Engineer: The target is a MOSC domain-containing protein from Wenzhouxiangella sp., possibly a single domain of it: MLKYVSLLETRAGGGSRQTGARLKDDGTILIEGHDLGPGVDVFLGAGMTEYEWALSIKPPGVRALKMALACDDDVLAALGQRFSGDASADLQPFLDSNDVPYEFWSRLGE

The starting design is a 66-residue minibinder: HLLFRLLIKEELKEIKEFVKKVKKKTGKSSIVLQASSSDASMAKLIHRFFNKYSVDYEEVLDILED

The predicted pose of the binder on its target:
């Protein structure tokens, strides 16, 4: 069973964007992303070149996610199959439309 | 597409004003946002922007330069 899957990795214009999912020891799935570079500063201003974020899906939510994916086995593999590349932008809307509970956190950094 | 570009400019202006204000108030080099805080709508706006638009700033520069 996978403990990590990369959903998106891009590099362009002196910056990078990375999104991945990991399975923590307590059964929580952490979906996290990290954007770096001058493109971030264009959005945020004030010398902010880093945008980091995470969605945290606790075990009850993981059960709901597995049901929504029709997955009874490797949930990270299922996420990788369905939400990689350009499709990674569809993951959070999928959680919302299937009432999968999660907590959201972000950090804007210099 | 003019209305779309104006909305992008207004959203970016709002985001940048927020970031500037918080950095000035806190003096910190980073800002942490949580969906359960008073800044939840700004956190959602910022994330929607990053989720929808490339970090390749040339696309955004085209919008801002019009």
């Amino acid at each position: 069973m996978l403990k990590y899957v990369s959903l998106l990795e891009t590099r362009a214009g002196g910056g990078s964007r990375q999104t991945g999912a990991r399975l923590k020891d307590d059964g929580t799935i952490l979906i996290e992303g990290h954007d770096l570079g001058p493109g971030v500063d264009v959005f945020l201003g004030a010398g902010m070149t880093e945008y980091e974020w995470a969605l945290s899906i606790k075990p009850p939510g993981v059960r709901a996610l597995k049901m929504a994916l029709a997955c009874d086995d490797d949930v990270l593999a299922a996420l990788g199959q369905r939400f990689s590349g350009d499709a990674s932008a569809d993951l959070q809307p999928f959680l919302d439309s299937n009432d999968v509970p999660y907590e959201f956190w972000s950090r804007l950094g210099e | 597409h003019l209305l779309f570009r104006l909305l992008i400019k207004e959203e970016l202006k709002e985001i940048k004003e927020f970031v500037k204000k918080v950095k000035k108030k806190t003096g910190k080099s980073s800002i942490v946002l949580q969906a359960s805080s008073s800044d939840a709508s700004m956190a959602k706006l910022i994330h929607r922007f990053f989720n929808k638009y490339s970090v390749d700033y040339e696309e955004v520069l085209d919008i801002l330069e019009d």

Where do they meet?

Analyst: The binder's strand pairs with the target strand running from F104 to L108. Its helices surround target V42, F43 and L44 and reach toward M48, Y51, W53 and Q92. Every structure and binding outcome here is computed, and none is measured. Each trial is compared with the template, meaning the best design so far.

Engineer: The first trial makes two substitutions, L33E and F49N. Binder L33 pairs its backbone with target S106, and F49 rests on target F43. Does the variant gain or lose affinity?

Analyst: Neither; predicted affinity is conserved, and the template stays. E33 keeps the pairing, which needs only backbone atoms, and N49 still reaches target F43. Some neighboring contacts shift, with little net effect.

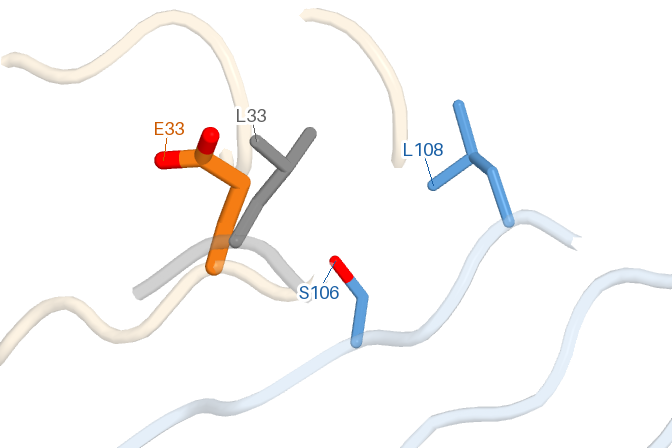
L33E near target S106 and L108, with the old side chain gray, the new one orange and target residues blue. Throughout, dashed lines are the polar contacts of just the one model drawn; a bond that most other predictions lack is treated as absent in the text.

Engineer: Next is S30T, at a strand serine lying against target R107. Does binding get worse or better?

Analyst: Better, by the prediction, so S30T enters the template. T30 only grazes target R107, L108 and G109, but farther along, binder Q34 meets target W105 and binder S37 pairs with target Y102. Threonine favors strand geometry, so it may help by settling the strand.

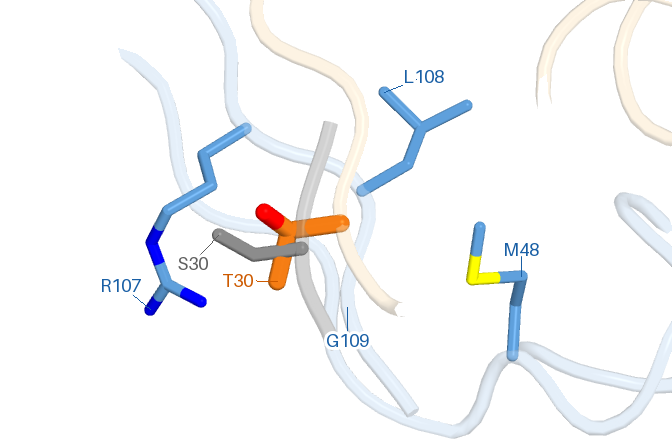
S30T with target M48, R107, L108 and G109.

Engineer: In the first helix, binder L12 touches target F43 and V19 touches target M48. Would L12R with V19D strengthen the grip?

Analyst: No, the predicted grip is far weaker, and both are discarded. The variant has no reliable placement, so its contacts can't be read. Burying charges against greasy side chains is probably costly, though either substitution could be responsible.

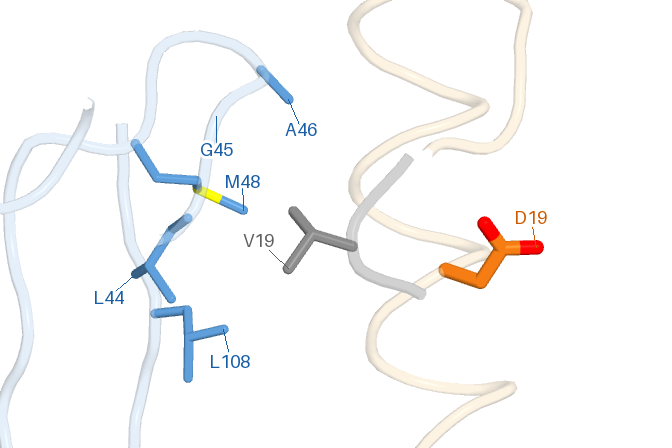
V19D overlaid on the earlier design's pose, with target L44, G45, A46, M48 and L108.

Engineer: Binder K16 hydrogen-bonds to the backbone of target V42 and leans on F43. Binder I31 touches target M48 and pairs with L108. Choose a label for K16W with I31E: beneficial, detrimental or neutral.

Analyst: Detrimental in the model, so neither is kept. W16 bonds to the backbone of target V42 and F43 and touches L44. E31 keeps its pairing but loses target M48. I suspect the charge replacing a hydrophobic contact, although the tryptophan may contribute.

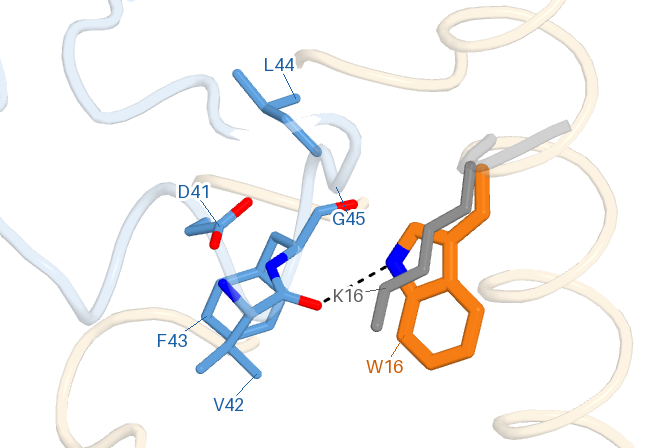
K16W with target D41 through G45.

Engineer: Binder K44 forms a salt bridge with target D96 and a hydrogen bond with Y102, while binder Y57 covers target G39. Claim: K44L with Y57E binds better. Agree or disagree?

Analyst: Disagree; it's predicted to be about equal, and the template stands. The new leucine trades those polar links for contact with target F104, and E57 has no lasting partner. The lost contacts seem dispensable, or else are offset.

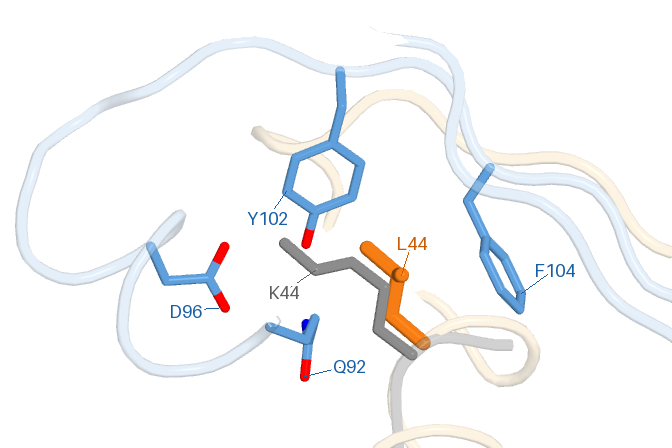
K44L with target Q92, D96, Y102 and F104.

Engineer: Back to binder K16, with its bond to target V42 and contact with F43. If I introduce K16H alone, does binding go down?

Analyst: No, predicted binding holds steady, and lysine stays for now. H16 bonds to the backbone of target V42 and F43 and touches L44 and G45. It appears able to take over lysine's job of donating to the carbonyls at the end of that target helix.

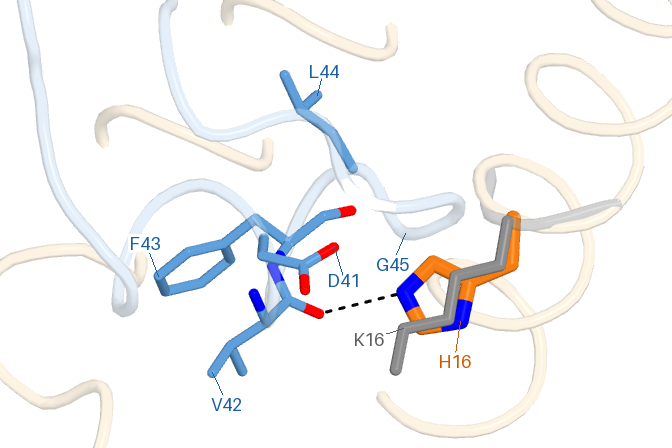
K16H with target D41 through G45.

Engineer: And replacing that same lysine through K16V: is affinity gained or lost?

Analyst: It loses predicted affinity and is set aside. V16 merely brushes target F43 and L44. Lysine, histidine and tryptophan can all donate a side-chain hydrogen bond and valine cannot, which plausibly explains this loss.

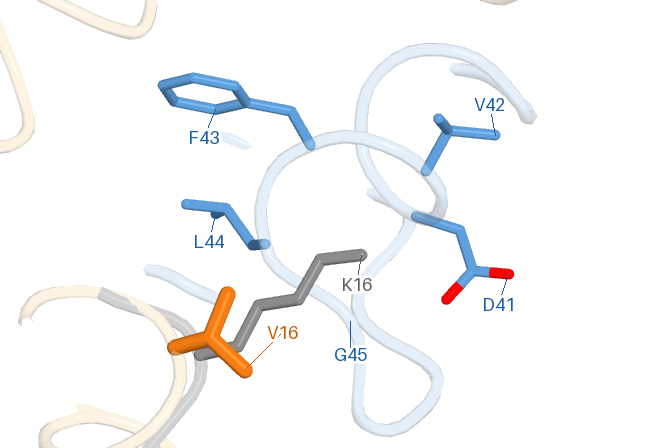
K16V with target D41 through G45.

Engineer: Binder S37 nestles against target P101 and Y102 and bonds to the Y102 backbone. Binder S54 bonds to target R17 and touches F43. Is binding worse or better with S37E and S54R?

Analyst: Worse, going by the model, and neither carries forward. E37 loses its hold on the target loop, which may suit only a small residue. R54 keeps target F43 but loses the bond to R17, itself positively charged. Either could account for the drop.

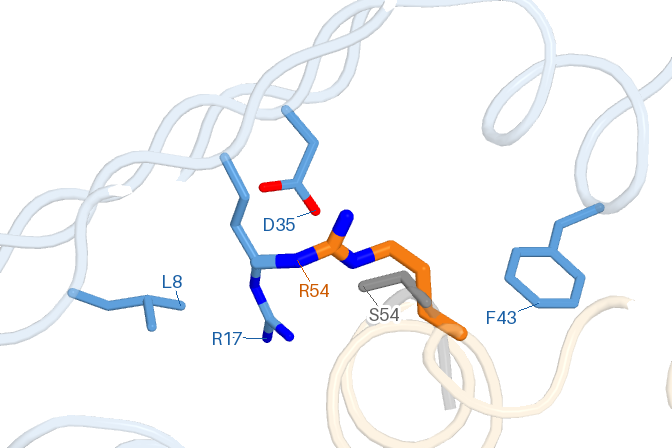
S54R with target L8, R17, D35 and F43.

Engineer: Binder S29 lies against target E110, backbone bonded to backbone. Would S29R tighten the grip?

Analyst: No, modelled binding stays roughly where it was, as does the template. R29 keeps those contacts and adds a salt bridge to E110. At the target chain's end, water probably competes well for both charges.

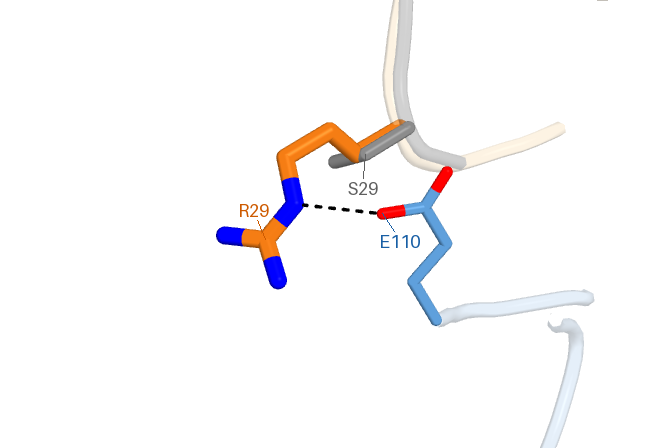
S29R with target E110.

Engineer: Binder V19 touches target M48, and K52 just skims target A89. How would you label V19I with K52R?

Analyst: Neutral, as computed, so neither is adopted. I19 reaches target L44 and L108 as well as M48, while R52 rests on target A89 and forms a salt bridge with D90. The hydrophobic patch seems to have room for isoleucine, but the extra contacts bring no clear gain.

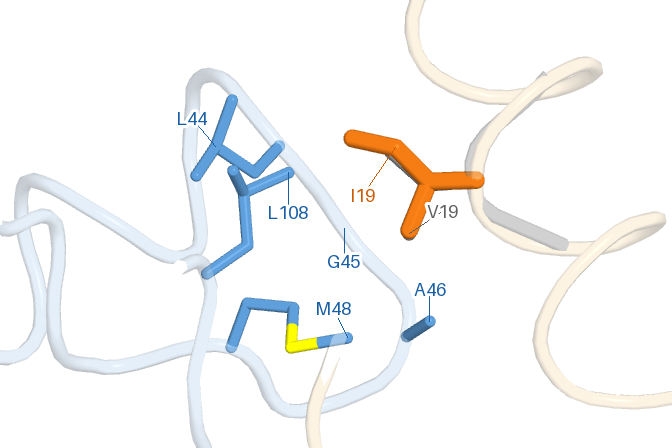
V19I with target L44, G45, A46, M48 and L108.

Engineer: Binder L12 touches target F43. Binder H47 bonds to target Y51 and sits among W53, Q92 and F104. I claim L12F with H47F makes a better binder. Do you agree?

Analyst: I disagree; the prediction is about equal, leaving the template unchanged. F12 still meets target F43. F47 keeps the same neighbors without the hydrogen bond, and fitting against aromatic rings may compensate for that.

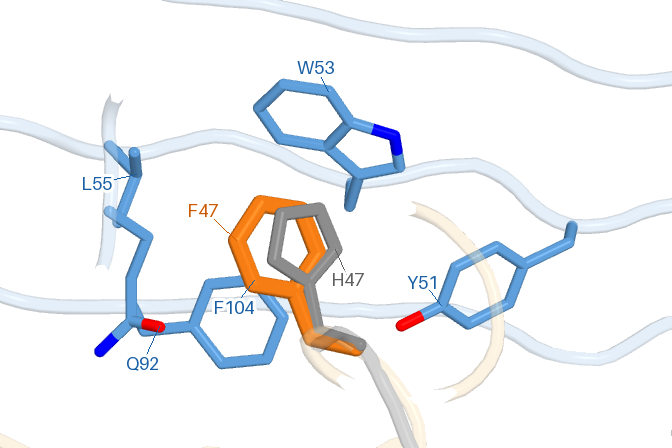
H47F with target Y51, W53, L55, Q92 and F104.

Engineer: Binder Q34 lies on target W105, and Y57 on target G39. If I introduce Q34A and Y57R, does binding go down?

Analyst: Yes, it's predicted to drop, and both are rejected. A34 hardly reaches target F104 and W105, R57 finds no steady partner, and binder S37 lets go of target P101 and Y102. The variant with Y57E also lost G39 without penalty, so I lean toward Q34A loosening the strand, though it isn't isolated.

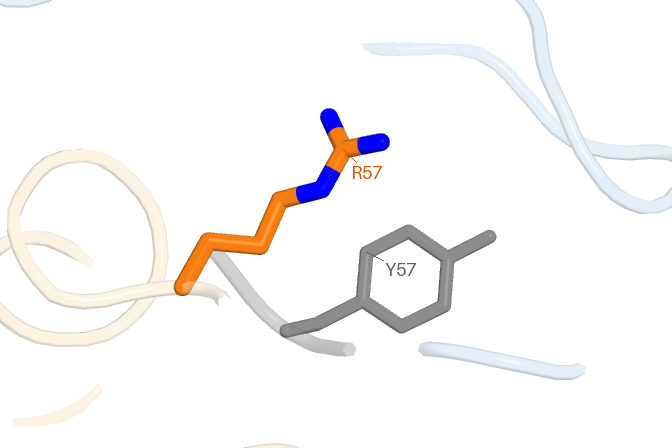
Y57R with the earlier binder overlaid on the new pose, and no target residue near enough to draw.

Engineer: Binder E17 has no regular target contact, and V60 touches target F43. Do E17D and V60I gain or lose affinity?

Analyst: Neither; computed affinity is conserved, and the template holds. D17 remains out of contact and I60 still touches target F43, as one might expect of such conservative substitutions.

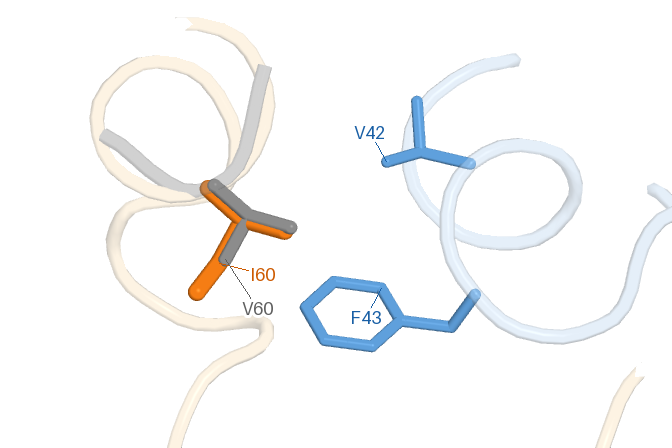
V60I with target V42 and F43.

Engineer: Binder A35 pairs its backbone with target F104, and V55 touches target R17. Does A35K with V55N make binding worse or better?

Analyst: Worse, the model suggests, so the pair is dropped. K35 keeps the pairing and adds contact with target F104, while N55 bonds to target D86 in place of touching R17. However, binder Q34 loses target W105, and binder S37 loses its pairing with target Y102. The long lysine may disturb that end of the strand, but N55 can't be excluded.

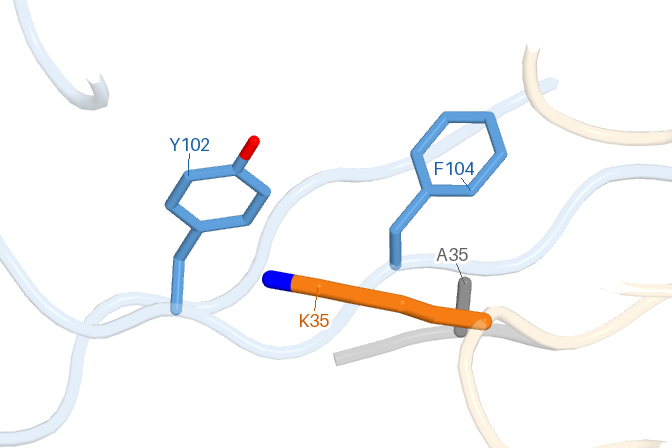
A35K with target Y102 and F104.

Engineer: Binder F50 sits among target D35, V40, F43 and Y51, and L12 touches target F43. Would F50G with L12F strengthen the grip?

Analyst: No, the predicted grip stays about the same, and neither is kept. F12 holds on to target F43, while G50 gives up the ring's contacts and only grazes target R17. The contacts don't explain why removing so much costs so little.

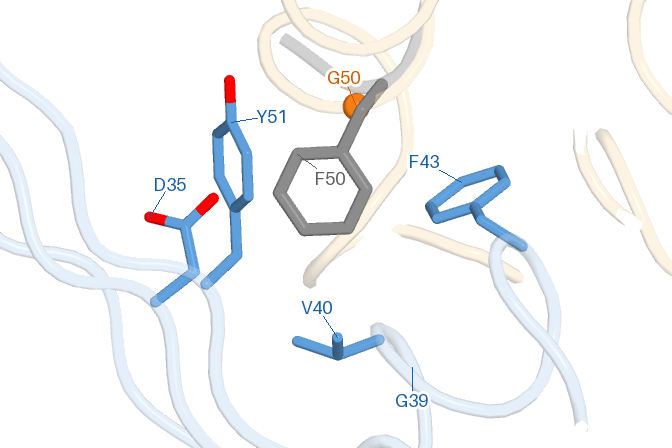
F50G with target D35, G39, V40, F43 and Y51.

Engineer: Binder V32 touches target W105, and V60 touches target F43. Are V32I and V60F together beneficial, detrimental or neutral?

Analyst: Neutral in the prediction, so the template remains. I32 only skims target S106 and R107. F60 reaches target V42 as well as F43, but binder L61 loses V42, so the added bulk seems just to redistribute contact.

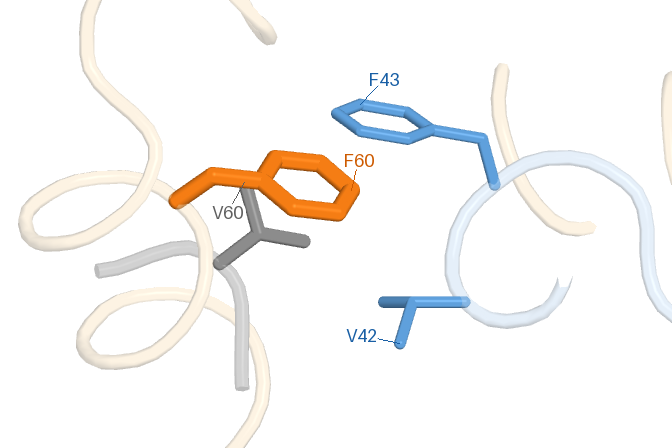
V60F with target V42 and F43.

Engineer: Now K16H comes with H47N. Binder K16 bonds to target V42 and touches F43, while H47 bonds to target Y51 amid W53, Q92 and F104. Claim: this variant binds better. Agree or disagree?

Analyst: Agree, it's predicted to bind better, and both join the template. H16 makes the same contacts as when tried alone. N47 bonds to both target Y51 and Q92 and still touches W53 and F104. Nearby, binder K44 swaps its links to target D96 and Y102 for a backbone bond to Q92.

K16H alone was neutral, which points to H47N or the combination. The pocket accepts histidine or phenylalanine, but a compact amide may fit its polar groups better.

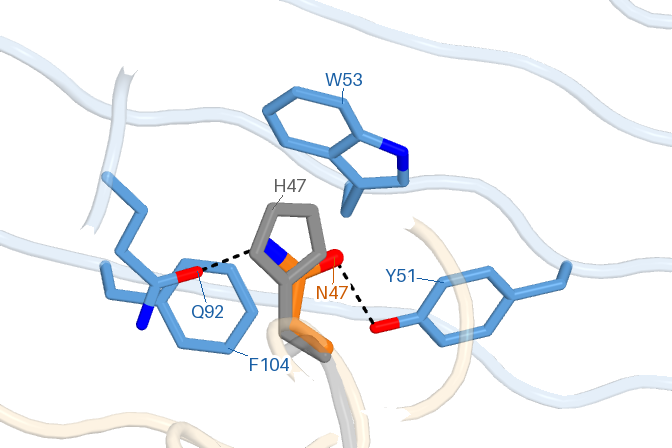
H47N with target Y51, W53, Q92 and F104.

Engineer: Binder F50 still lies among target D35, V40, F43 and Y51, and S54 bonds to target R17 beside F43. If I introduce F50Y and S54A, does binding go down?

Analyst: No, predicted binding goes up, and both enter the template. Y50 keeps the ring's contacts and adds a hydrogen bond to target D35. A54 gives up the bond to target R17 but rests against R17 and F43. Since the variant with glycine at 50 held steady, the hydroxyl may matter more than ring bulk. Alanine also favors a helix, and the two effects can't be separated.

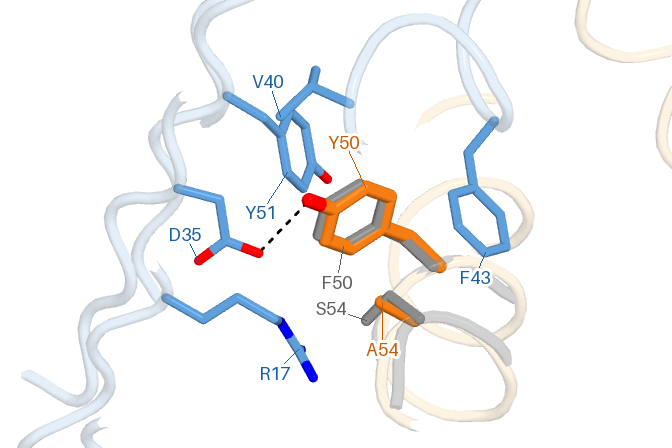
F50Y and S54A with target R17, D35, V40, F43 and Y51.

Engineer: In this template, binder K44 touches target F104 and bonds through its backbone to Q92. Does K44L alone gain or lose affinity?

Analyst: Neither; modelled affinity is conserved, so lysine stays. Leucine keeps both contacts and adds target Y102. As in the earlier trial with K44L, the charge here appears unnecessary.

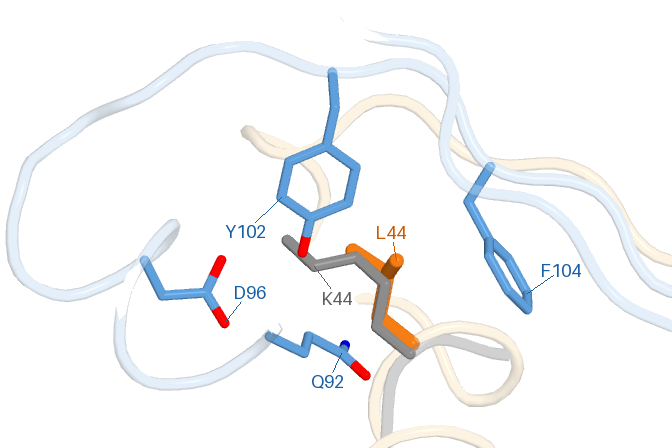
K44L with target Q92, D96, Y102 and F104.

Engineer: Which design is best overall?

Analyst: The one carrying K16H, S30T, H47N, F50Y and S54A. It is predicted to bind far better than the start, with a confidently modelled interface: HLLFRLLIKEELKEIHEFVKKVKKKTGKSTIVLQASSSDASMAKLINRFYNKYAVDYEEVLDILED

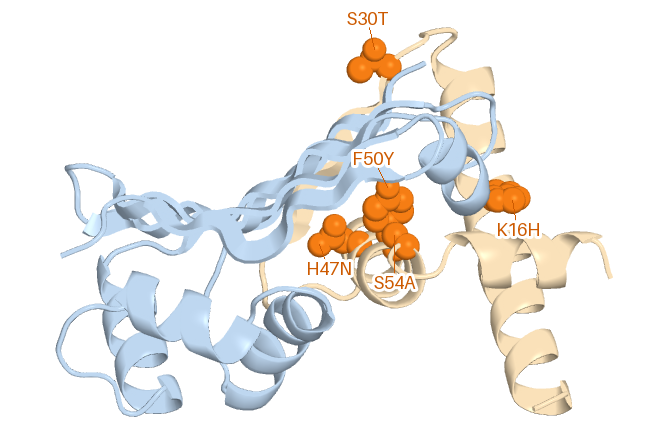
The whole final complex, with the target pale blue, the binder pale orange and side chains that differ from the start as orange spheres.

Engineer: What does this target want from a binder?

Analyst: The predictions favor a strand paired along target Y102 to L108, with threonine at binder position 30. Glutamine at 34 and small residues at 35 and 37 seem worth keeping, though they were only changed alongside other positions. They also favor hydrophobic side chains at binder 12, 19 and 31, facing target F43, M48 and L108, and a hydrogen-bond donor such as histidine or lysine at 16 for the target V42 backbone.

In the second helix, they favor asparagine at binder 47 bridging target Y51 and Q92, and tyrosine at 50 reaching target D35, together with alanine at 54. They weigh against valine at 16, charges at 12, 19 and 31, and long charged residues at 35, 37 and 54, with the caveat that those charges all came in paired substitutions. Extra salt bridges at the rim and more bulk at 60 bring no predicted gain.